# Changing an antibody Fv against a bacterial anti-sigma factor

The target is a bacterial anti-sigma factor: MKQTDEITIKLGKDEALVLFEFLSRINDKDSKEIFEDQAEQKTLWILEGQLEKQLVEPFKPDYKDIIKEARNKIRDEE

The starting Fv, numbered sequentially along each chain, is: VH: QVQLVQSGAEVKKPGASVKVSCKGSGYPFLKGAIHWVRQAPGQRLEWIGEILGYNGNKKYNQKFKGRVTLTVDISASTAYMELSSLRSEDTAVYYCARYHIIAYKGEVTWIWGQGTLVTVSS VL: DVVMTQSPLSLPVTPGEPASISCRSSQSVLYDDERTIFNWYLQKPGQSPQLLIYGISVRASGVPDRFSGSGSGTDFTLKISRVEAEDVGVYYCMQLRDSVLTFGQGTKVEIK

In silico complex, binder last:
């Protein structure tokens, strides 16, 4: 087992929610023109999958309010 | 549309193995998890296990550990469940299922395959 | 092990009347501390299960508004405000906890 082949990234919950929503949109819309090659697209699929596995907020009845507040906290004003 | 299409019904003798396929369409197989569930006649739904498309990691219901093998073929968008050392009580309809979170739309979907009847008879 | 217990197991109904199905979990459903998700499914005769309610109370896309879910902790309820003939089938509650799916026994709803 190669323990040194992985890296761990820490995100705040708000950052993870916003990133997940972005990846969901990009990976759903078949926007191939933004990728230099398929390796980038595959990497984003994998990242979306890991976030999907860990997040529970999309299942909550107030998810739309949760994501709206997460975006407000992260966005610079203007 | 996201769909899961399973292989056809099977009749097996005790001690044999069965391999059920689950082909996905309209969904990048790499990003999701595939669950396997069975339903014996007149019984509740019973979870068998889960496999992650993006890394092949698996989790099994302990009841089936040692007899079940889950695999994926990413290039074919197909998941497989193999159950060995079949017994008459393994007679059931076997389902693959997955959830898909469409986060930017605020939607969750759960998609079930049509089911595969496996009959184990002496 | 999580145990999901539904009541009633059989529910004959008159079309147009309300129906209510209860589900009790042996372990509390906690949104904030664990990846625990609570859903309701309908399995119509001869079909695979279909999602009705996820996250306790959120109707899945395309599910009529006569279906509603509620509950917290260990006790959950699915309500049908006016049962229609197309609503016959077996209703299951389900808990997803740390990747594991656990189902209730099912409640068979049929027109009397």
């Amino acid at each position: 087992m190669k323990q040194t082949d992985e890296i761990t990234i820490k995100l705040g919950k708000d950052e993870a929610l916003v990133l997940f929503e972005f990846l969901s949109r990009i990976n759903d819309k078949d926007s191939k023109e933004i990728f230099e090659d398929q390796a980038e697209q595959k990497t984003l699929w994998i990242l979306e999958g890991q976030l999907e596995k860990q997040l529970v907020e999309p299942f909550k009845p107030d998810y739309k309010d949760i994501i709206k507040e997460a975006r407000n906290k992260i966005r610079d004003e203007e | 549309q996201v769909q899961l299409v399973q292989s056809g019904a099977e009749v097996k003798k005790p001690g044999a193995s069965v391999k059920v396929s689950c082909k996905g369409s309209g969904y990048p197989f790499l990003k999701g998890a595939i669950h396997w569930v069975r339903q014996a006649p007149g019984q509740r739904l019973e979870w068998i296990g889960e496999i992650l498309g993006y890394n092949g990691n698996k989790k099994y219901n302990q009841k089936f550990k040692g007899r079940v093998t889950l695999t994926v073929d990413i290039s074919a968008s197909t998941a497989y469940m193999e159950l060995s050392s079949l017994r008459s009580e393994d007679t059931a309809v076997y389902y693959c299922a997955r959830y898909h979170i469409i986060a930017y739309k605020g939607e969750v979907t759960w998609i079930w395959g049509q089911g595969t009847l496996v009959t184990v008879s002496s | 092990d999580v145990v999901m217990t539904q009541s009633p197991l059989s529910l004959p109904v008159t079309p147009g009347e309300p129906a209510s199905i209860s589900c009790r979990s042996s372990q509390s459903v906690l949104y904030d501390d664990e990846r625990t998700i609570f859903n309701w499914y309908l399995q119509k005769p001869g079909q695979s299960p279909q999602l009705l309610i996820y996250g306790i109370s959120v109707r899945a896309s395309g599910v009529p508004d006569r279906f509603s879910g509620s509950g917290s902790g260990t006790d959950f309820t699915l309500k049908i405000s006016r049962v229609e003939a197309e609503d016959v089938g077996v209703y299951y509650c389900m808990q997803l906890r740390d990747s594991v799916l656990t189902f209730g026994q099912g409640t068979k709803v049929e027109i009397k």

All structures and shifts in binding here are predictions, not measurements.

## Round 1: phenylalanine in place of heavy Ile101, glycines in place of heavy Ala103 and light Ser57

In CDR-H3, heavy Ile101 rests against target Phe20, Glu52, Pro58 and Phe59, and heavy Ala103 against target Phe20 and Glu21. Light Ser57 grazes target Pro61. The modelled interface deteriorates. The phenylalanine reaches target Tyr63 but stops packing against Glu52 and Phe59, and neither glycine packs at all. Lost nonpolar contact is a likely cause.

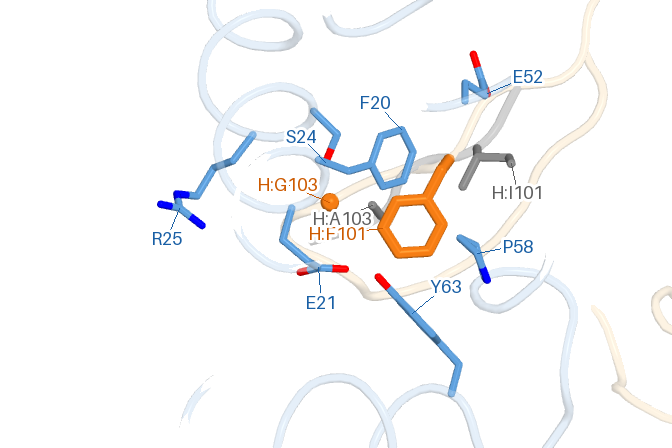
Phenylalanine and glycine in place of heavy Ile101 and Ala103 near target Phe20 and Glu52, with old side chains gray, new ones orange and target residues blue. Here and below, any dashes link polar atoms that lie close in one sampled model; some don't hold up in repeat predictions, and the text doesn't count them.

## Round 2: tyrosine in place of heavy Leu30, valine in place of heavy Ile101, phenylalanine in place of light Val58

Heavy Leu30 lies against target Lys42 and Trp45, heavy Ile101 in the target's Phe20 patch, and light Val58 on target Pro61. The modelled interface deteriorates. Tyrosine loses Trp45 and valine loses Phe20 and Pro58, while phenylalanine keeps Pro61. Sparser packing may be responsible, though no single change is isolated.

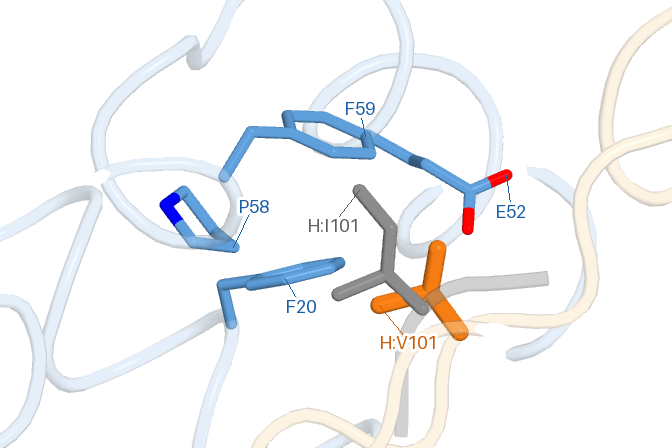
Valine in place of heavy Ile101, near target Phe20 and Phe59.

## Round 3: leucine and isoleucine in place of heavy Ala103 and Lys105, phenylalanine in place of light Tyr54

The backbone of heavy Ala103 hydrogen-bonds to target Ser24, heavy Lys105 skims target Lys64, and light Tyr54 meets target Phe59. The modelled interface deteriorates sharply. Leucine packs more widely, but those three contacts vanish, as does heavy Ile101's hold on target Glu52. The larger side chain may displace CDR-H3.

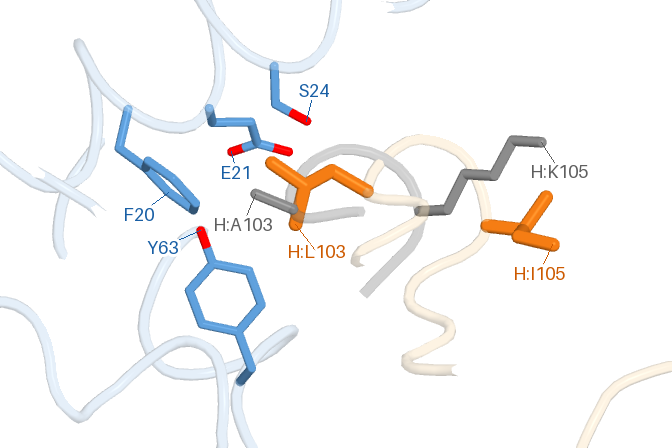
Leucine and isoleucine in place of heavy Ala103 and Lys105, with target Phe20 and Ser24.

## Round 4: tryptophans in place of heavy Leu52 and light Gly55

Heavy Leu52 leans on target Lys53, and light Gly55 just reaches target Phe59 and Pro61. With both changes, the modelled interface deteriorates. The rings pack against those same residues, but heavy Glu50 loses its salt bridge to Lys53 and heavy Ile101 its backbone hydrogen bond to target Glu52. Added bulk apparently disturbs polar pairings.

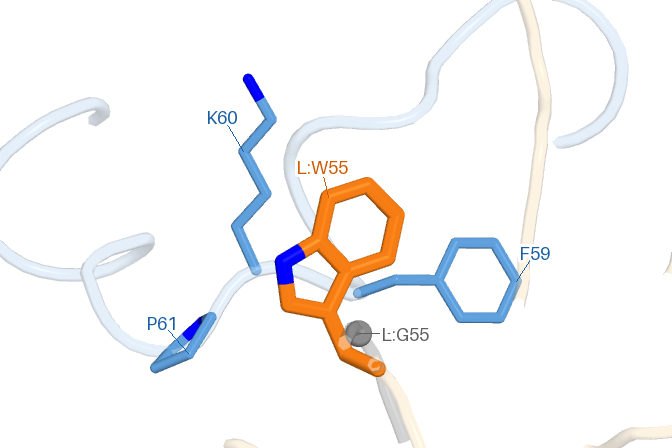
Tryptophan in place of light Gly55, beside target Phe59, Lys60 and Pro61.

## Round 5: threonine and arginine in place of heavy Leu52 and Tyr104, methionine in place of light Arg35

Heavy Leu52 touches target Lys53, and light Arg35 target Gln54 and Val56. Heavy Tyr104 covers target Ser24, Arg25, Asp28 and Lys29. The modelled interface deteriorates. Threonine hydrogen-bonds to Lys53 and arginine pairs with Asp28, while methionine hardly reaches Val56. The new polar links seem not to repay the lost packing.

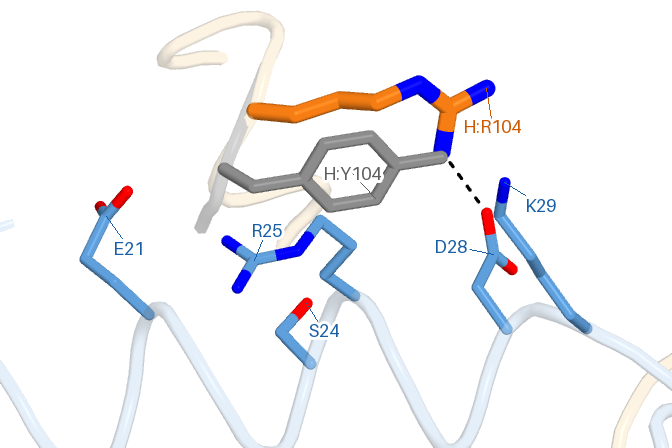
Arginine in place of heavy Tyr104, near target Ser24 and Asp28.

## Round 6: arginine and valine in place of heavy Lys31 and Ile101, isoleucine in place of light Val58

Heavy Lys31, in CDR-H1, forms a salt bridge with target Glu48. Heavy Ile101 occupies the target's Phe20 patch, and light Val58 touches target Pro61. The modelled interface improves, and this becomes the parent sequence.

Arginine's broad guanidinium group bridges target Asp28 and Glu48, and the residue also hydrogen-bonds to the backbone of target Asn27 and lies against Trp45. Valine here keeps the old contacts, and isoleucine adds target Lys60. The arginine network plausibly contributes, although the three changes arrive together.

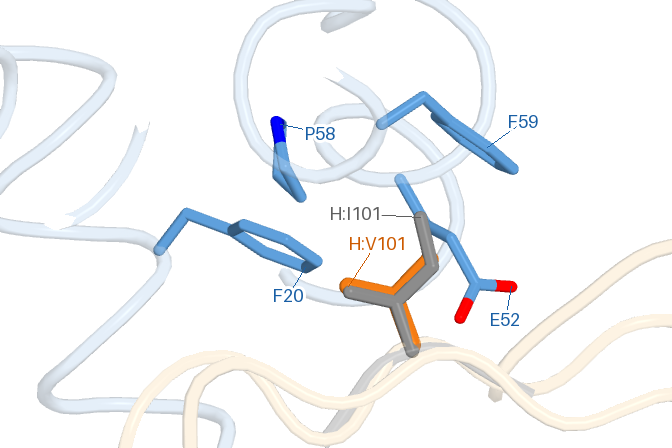
Valine in place of heavy Ile101, among target Phe20, Glu52, Pro58 and Phe59.

## Round 7: isoleucine and arginine in place of heavy Leu30 and His100, leucine in place of light Arg35

Heavy Leu30 contacts target Lys42, Trp45 and Ile46, heavy His100 brushes target Asp28 and Glu52, and light Arg35 rests on target Val56. The modelled interface improves, so all three changes carry forward. Isoleucine keeps the same partners, leucine only grazes Val56, and arginine forms a salt bridge with Asp28. Extra positive charge probably suits this acidic patch.

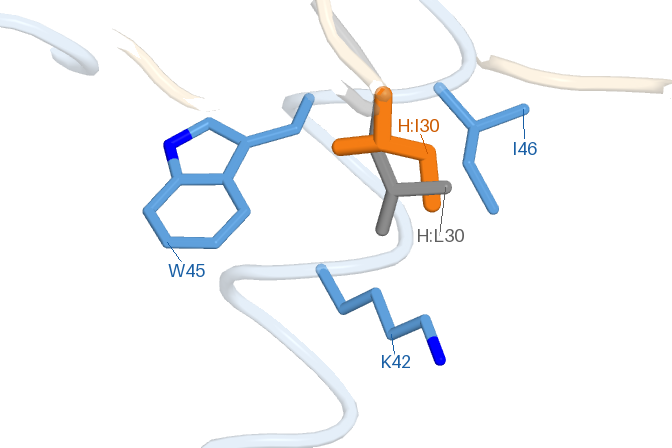
Isoleucine in place of heavy Leu30, beside target Lys42, Trp45 and Ile46.

## Round 8: leucine and alanine in place of heavy Arg31 and Gly106, phenylalanine in place of light Tyr54

Heavy Arg31 links target Asp28 and Glu48, heavy Gly106 skims target Tyr63, and light Tyr54 meets target Phe59. The modelled interface deteriorates. Alanine gains packing and phenylalanine keeps Phe59. Leucine settles on target Trp45 and Ile46 but cannot form salt bridges, and heavy Ile30 loses its packing. These CDR-H1 losses likely dominate.

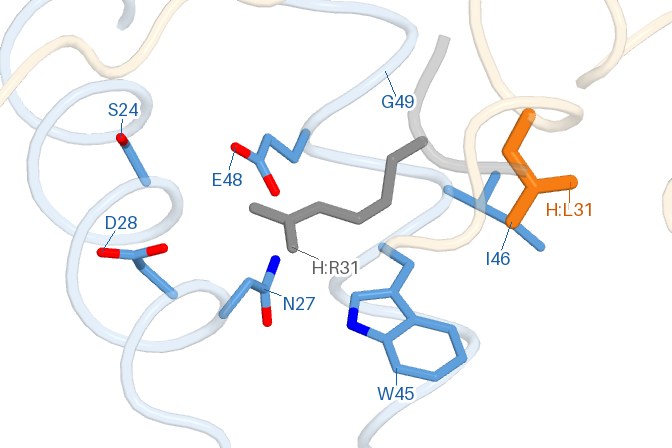
Leucine in place of heavy Arg31, near target Asp28, Trp45 and Glu48.

## Round 9: lysine in place of heavy Arg31, tyrosine in place of light Asp32

Heavy Arg31 engages target Asn27, Asp28, Trp45 and Glu48, whereas light Asp32 has no stable partner. The modelled interface deteriorates. Lysine retains only Trp45 and Glu48. The new tyrosine brushes target Lys60, to which light Tyr31 loses its backbone hydrogen bond. Charge alone seems not to replace arginine's reach and hydrogen bonding.

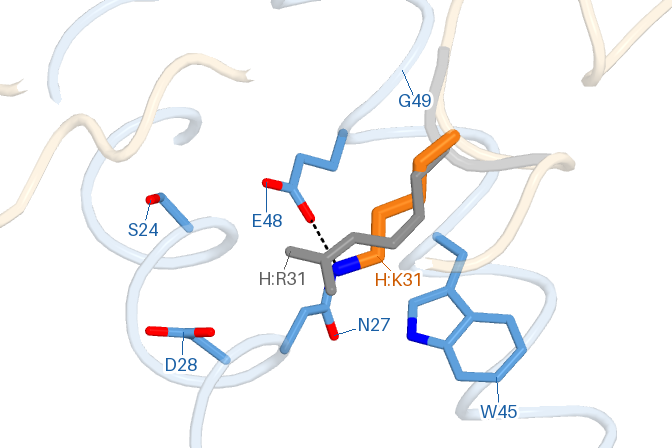
Lysine in place of heavy Arg31, near target Asn27, Asp28 and Glu48.

## Round 10: leucine in place of heavy Phe29, proline in place of light Glu34

Heavy Phe29 makes no lasting contact with the target, and light Glu34 only grazes target Val56. The modelled interface improves, giving a new parent sequence. Neither new residue holds the target, but light Tyr31 trades its hydrogen bond to target Lys60 for packing against Val56. The contacts do not explain the gain; altered loop shape might.

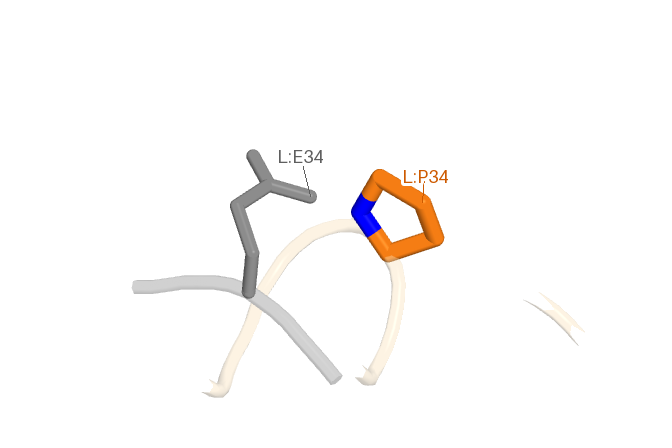
Proline in place of light Glu34, with the old binder overlaid on the new pose and no target residue near enough to draw.

## Round 11: lysine in place of heavy Arg100, tryptophan in place of light Thr36

Heavy Arg100 pairs with target Asp28, and light Thr36 skims target Val56. The modelled interface deteriorates markedly. Lysine fails to keep the salt bridge, tryptophan gains no packing, and light Tyr31 and Leu35 slip off Val56. Losses on both chains probably contribute.

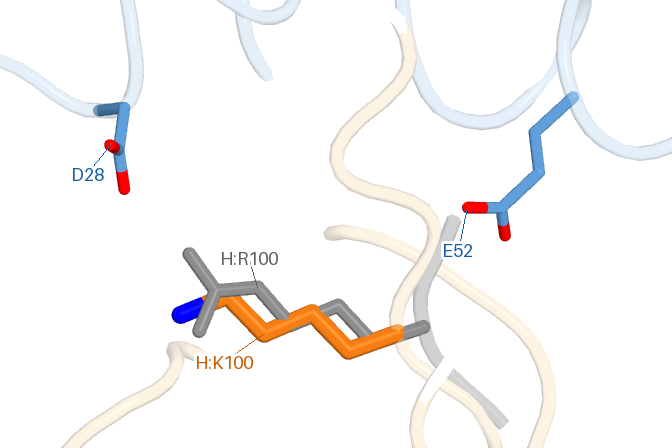
Lysine in place of heavy Arg100, near target Asp28 and Glu52.

## Round 12: arginine and proline in place of heavy Lys105 and Gly106, valine in place of light Ile37

Heavy Lys105 and Gly106 brush target Lys64, and light Ile37 rests on target Phe59. The modelled interface deteriorates steeply. Arginine finds no partner, proline packs against target Tyr63 and Lys64, valine keeps Phe59, and light Tyr31 leaves target Val56. These shifts hardly explain so large a drop; proline may strain CDR-H3.

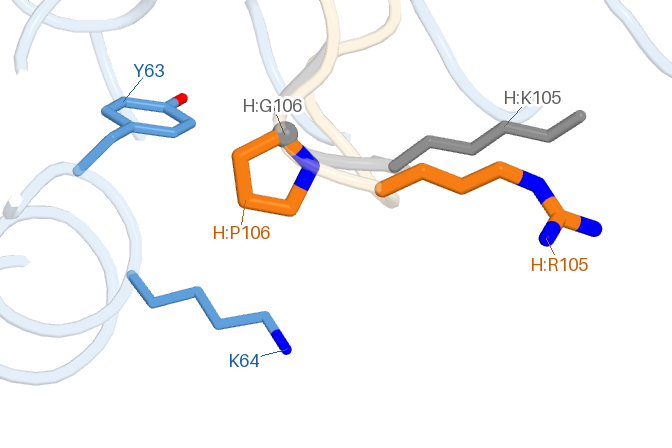
Arginine and proline in place of heavy Lys105 and Gly106, near target Tyr63 and Lys64.

## Round 13: glycine and valine in place of light Asp32 and Ile58

Light Asp32 just reaches target Val56, while light Ile58 covers target Lys60 and Pro61. The modelled interface is essentially unchanged, and the parent sequence stays. Glycine still grazes Val56 and valine keeps only Pro61, suggesting that isoleucine's extra contact matters little.

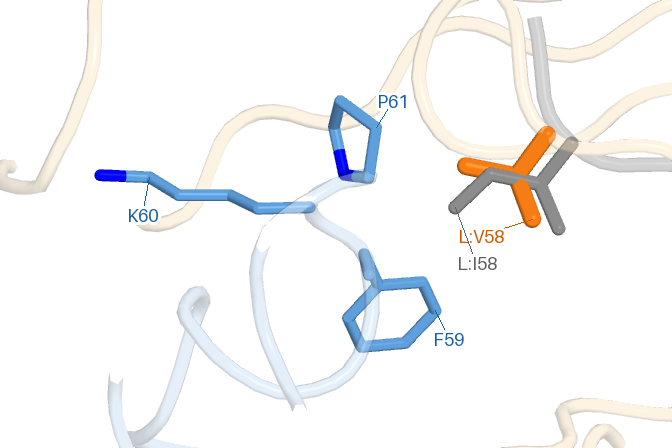
Valine in place of light Ile58, beside target Lys60 and Pro61.

## Round 14: histidine, glutamine and aspartate in place of light Tyr31, Leu35 and Ile58

In the parent sequence, light Tyr31 lies against target Val56 and Lys60, light Leu35 against target Gln54, Leu55 and Val56, and light Ile58 against target Lys60 and Pro61. The modelled interface deteriorates greatly. Histidine and glutamine exchange packing for hydrogen bonds to target Lys60 and Lys53, and aspartate keeps only Pro61. This stretch appears to prefer nonpolar cover.

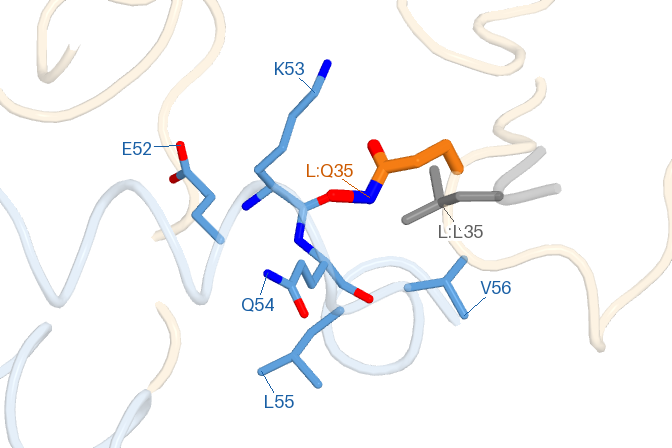
Glutamine in place of light Leu35, near target Lys53 and Val56.

## Round 15: aspartate and valine in place of light Tyr31 and Ile58

Light Tyr31 and Ile58 share target Lys60 and touch target Val56 and Pro61, respectively. The modelled interface holds about level, and neither change is kept. Aspartate makes no stable contact and valine retains Pro61. The tyrosine thus looks dispensable, pointing to glutamine or aspartate as the likelier trouble in round 14.

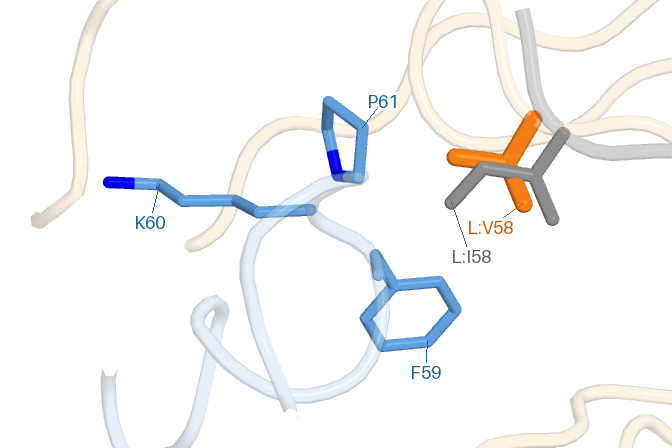
Valine in place of light Ile58, near target Phe59, Lys60 and Pro61.

## Round 16: arginine and histidine in place of heavy Tyr99 and Arg100, tryptophan in place of light Ser99

Heavy Tyr99 contacts target Glu52 and Phe59, heavy Arg100 pairs with target Asp28, and light Ser99 hydrogen-bonds to target Lys53. The modelled interface deteriorates severely. The new arginine pairs with Glu52 and tryptophan leans on Lys53, but histidine finds no partner and heavy Arg31 also releases Asp28. Heavy Lys105 takes up that acid, apparently a poor substitute.

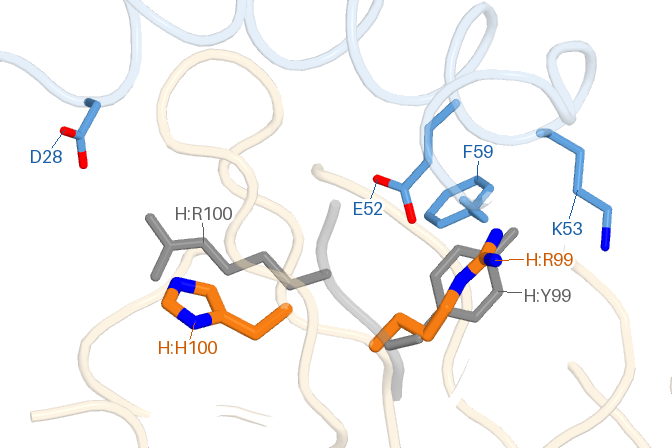
Arginine and histidine in place of heavy Tyr99 and Arg100, near target Asp28 and Glu52.

## Round 17: isoleucine and proline in place of heavy Leu52 and Val101, arginine in place of light Leu35

Heavy Leu52 meets target Lys53, heavy Val101's backbone hydrogen-bonds to target Glu52, and light Leu35 covers target Gln54 through Val56. The modelled interface deteriorates. Isoleucine and proline preserve their packing, but proline, lacking an amide hydrogen, loses the bond. Arginine merely skims Val56. Either loss could account for the decline.

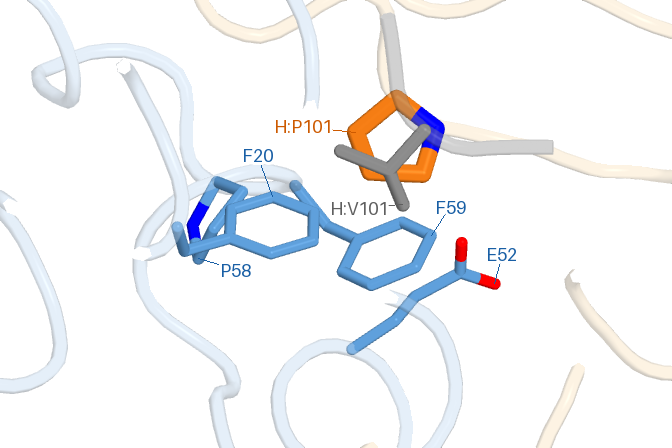
Proline in place of heavy Val101, near target Glu52 and Phe59.

## Round 18: valine, asparagine and lysine in place of heavy Ile30, Tyr54 and Val101

Heavy Ile30 sits by target Trp45, heavy Tyr54 spans target Ile46, Gly49 and Gln50, and heavy Val101 fills the target's Phe20 patch. The modelled interface deteriorates sharply. Valine keeps its partners, asparagine retains only Ile46, and lysine adds hydrogen bonds to the target backbone. Lost aromatic cover and charge in a largely nonpolar site are plausible costs.

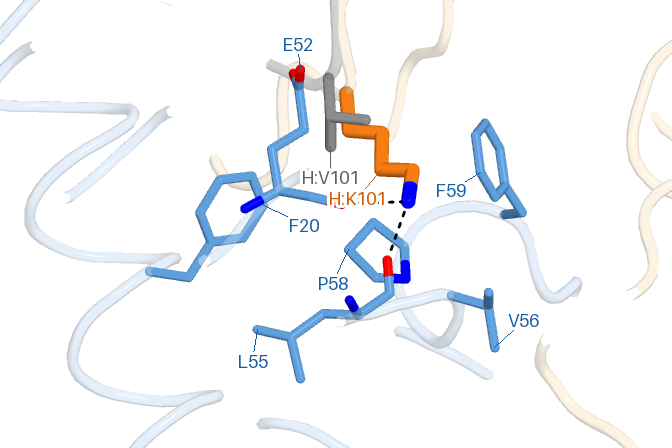
Lysine in place of heavy Val101, near target Phe20, Glu52 and Leu55.

## What the predictions favor

The best design comes from round 10 and combines the changes of rounds 6, 7 and 10. Its modelled interface improves greatly on the start and is predicted with confidence.

Its sequence is: VH: QVQLVQSGAEVKKPGASVKVSCKGSGYPLIRGAIHWVRQAPGQRLEWIGEILGYNGNKKYNQKFKGRVTLTVDISASTAYMELSSLRSEDTAVYYCARYRVIAYKGEVTWIWGQGTLVTVSS VL: DVVMTQSPLSLPVTPGEPASISCRSSQSVLYDDPLTIFNWYLQKPGQSPQLLIYGISIRASGVPDRFSGSGSGTDFTLKISRVEAEDVGVYYCMQLRDSVLTFGQGTKVEIK

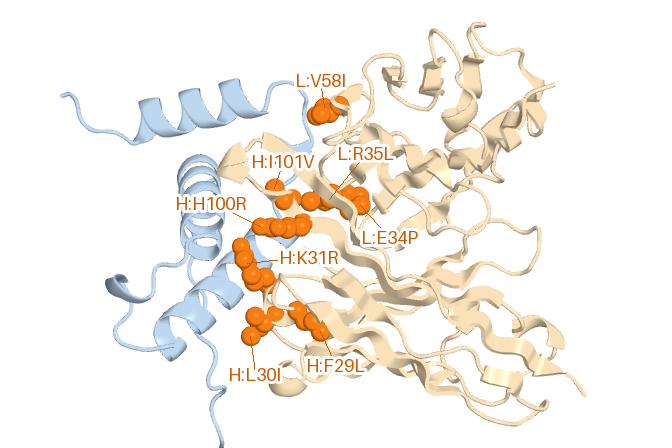
The final complex, with the target pale blue, the binder pale orange and side chains that differ from the start as orange spheres.

The predictions favor arginines at heavy 31 and 100, facing the target's acidic Asp28 and Glu48 patch. They favor compact nonpolar residues at heavy 101 and 103 against target Phe20, with backbones free to hydrogen-bond. Aliphatic side chains at heavy 30, light 35 and light 58, and tyrosines at heavy 54, 99 and 104, supply the surrounding packing.

Because the changes come in groups, the cautions are inferences: avoid lysine in place of either arginine, large rings at heavy 52 or 101, proline at heavy 101 or 106, and polar replacements at heavy 101, light 35 or light 58.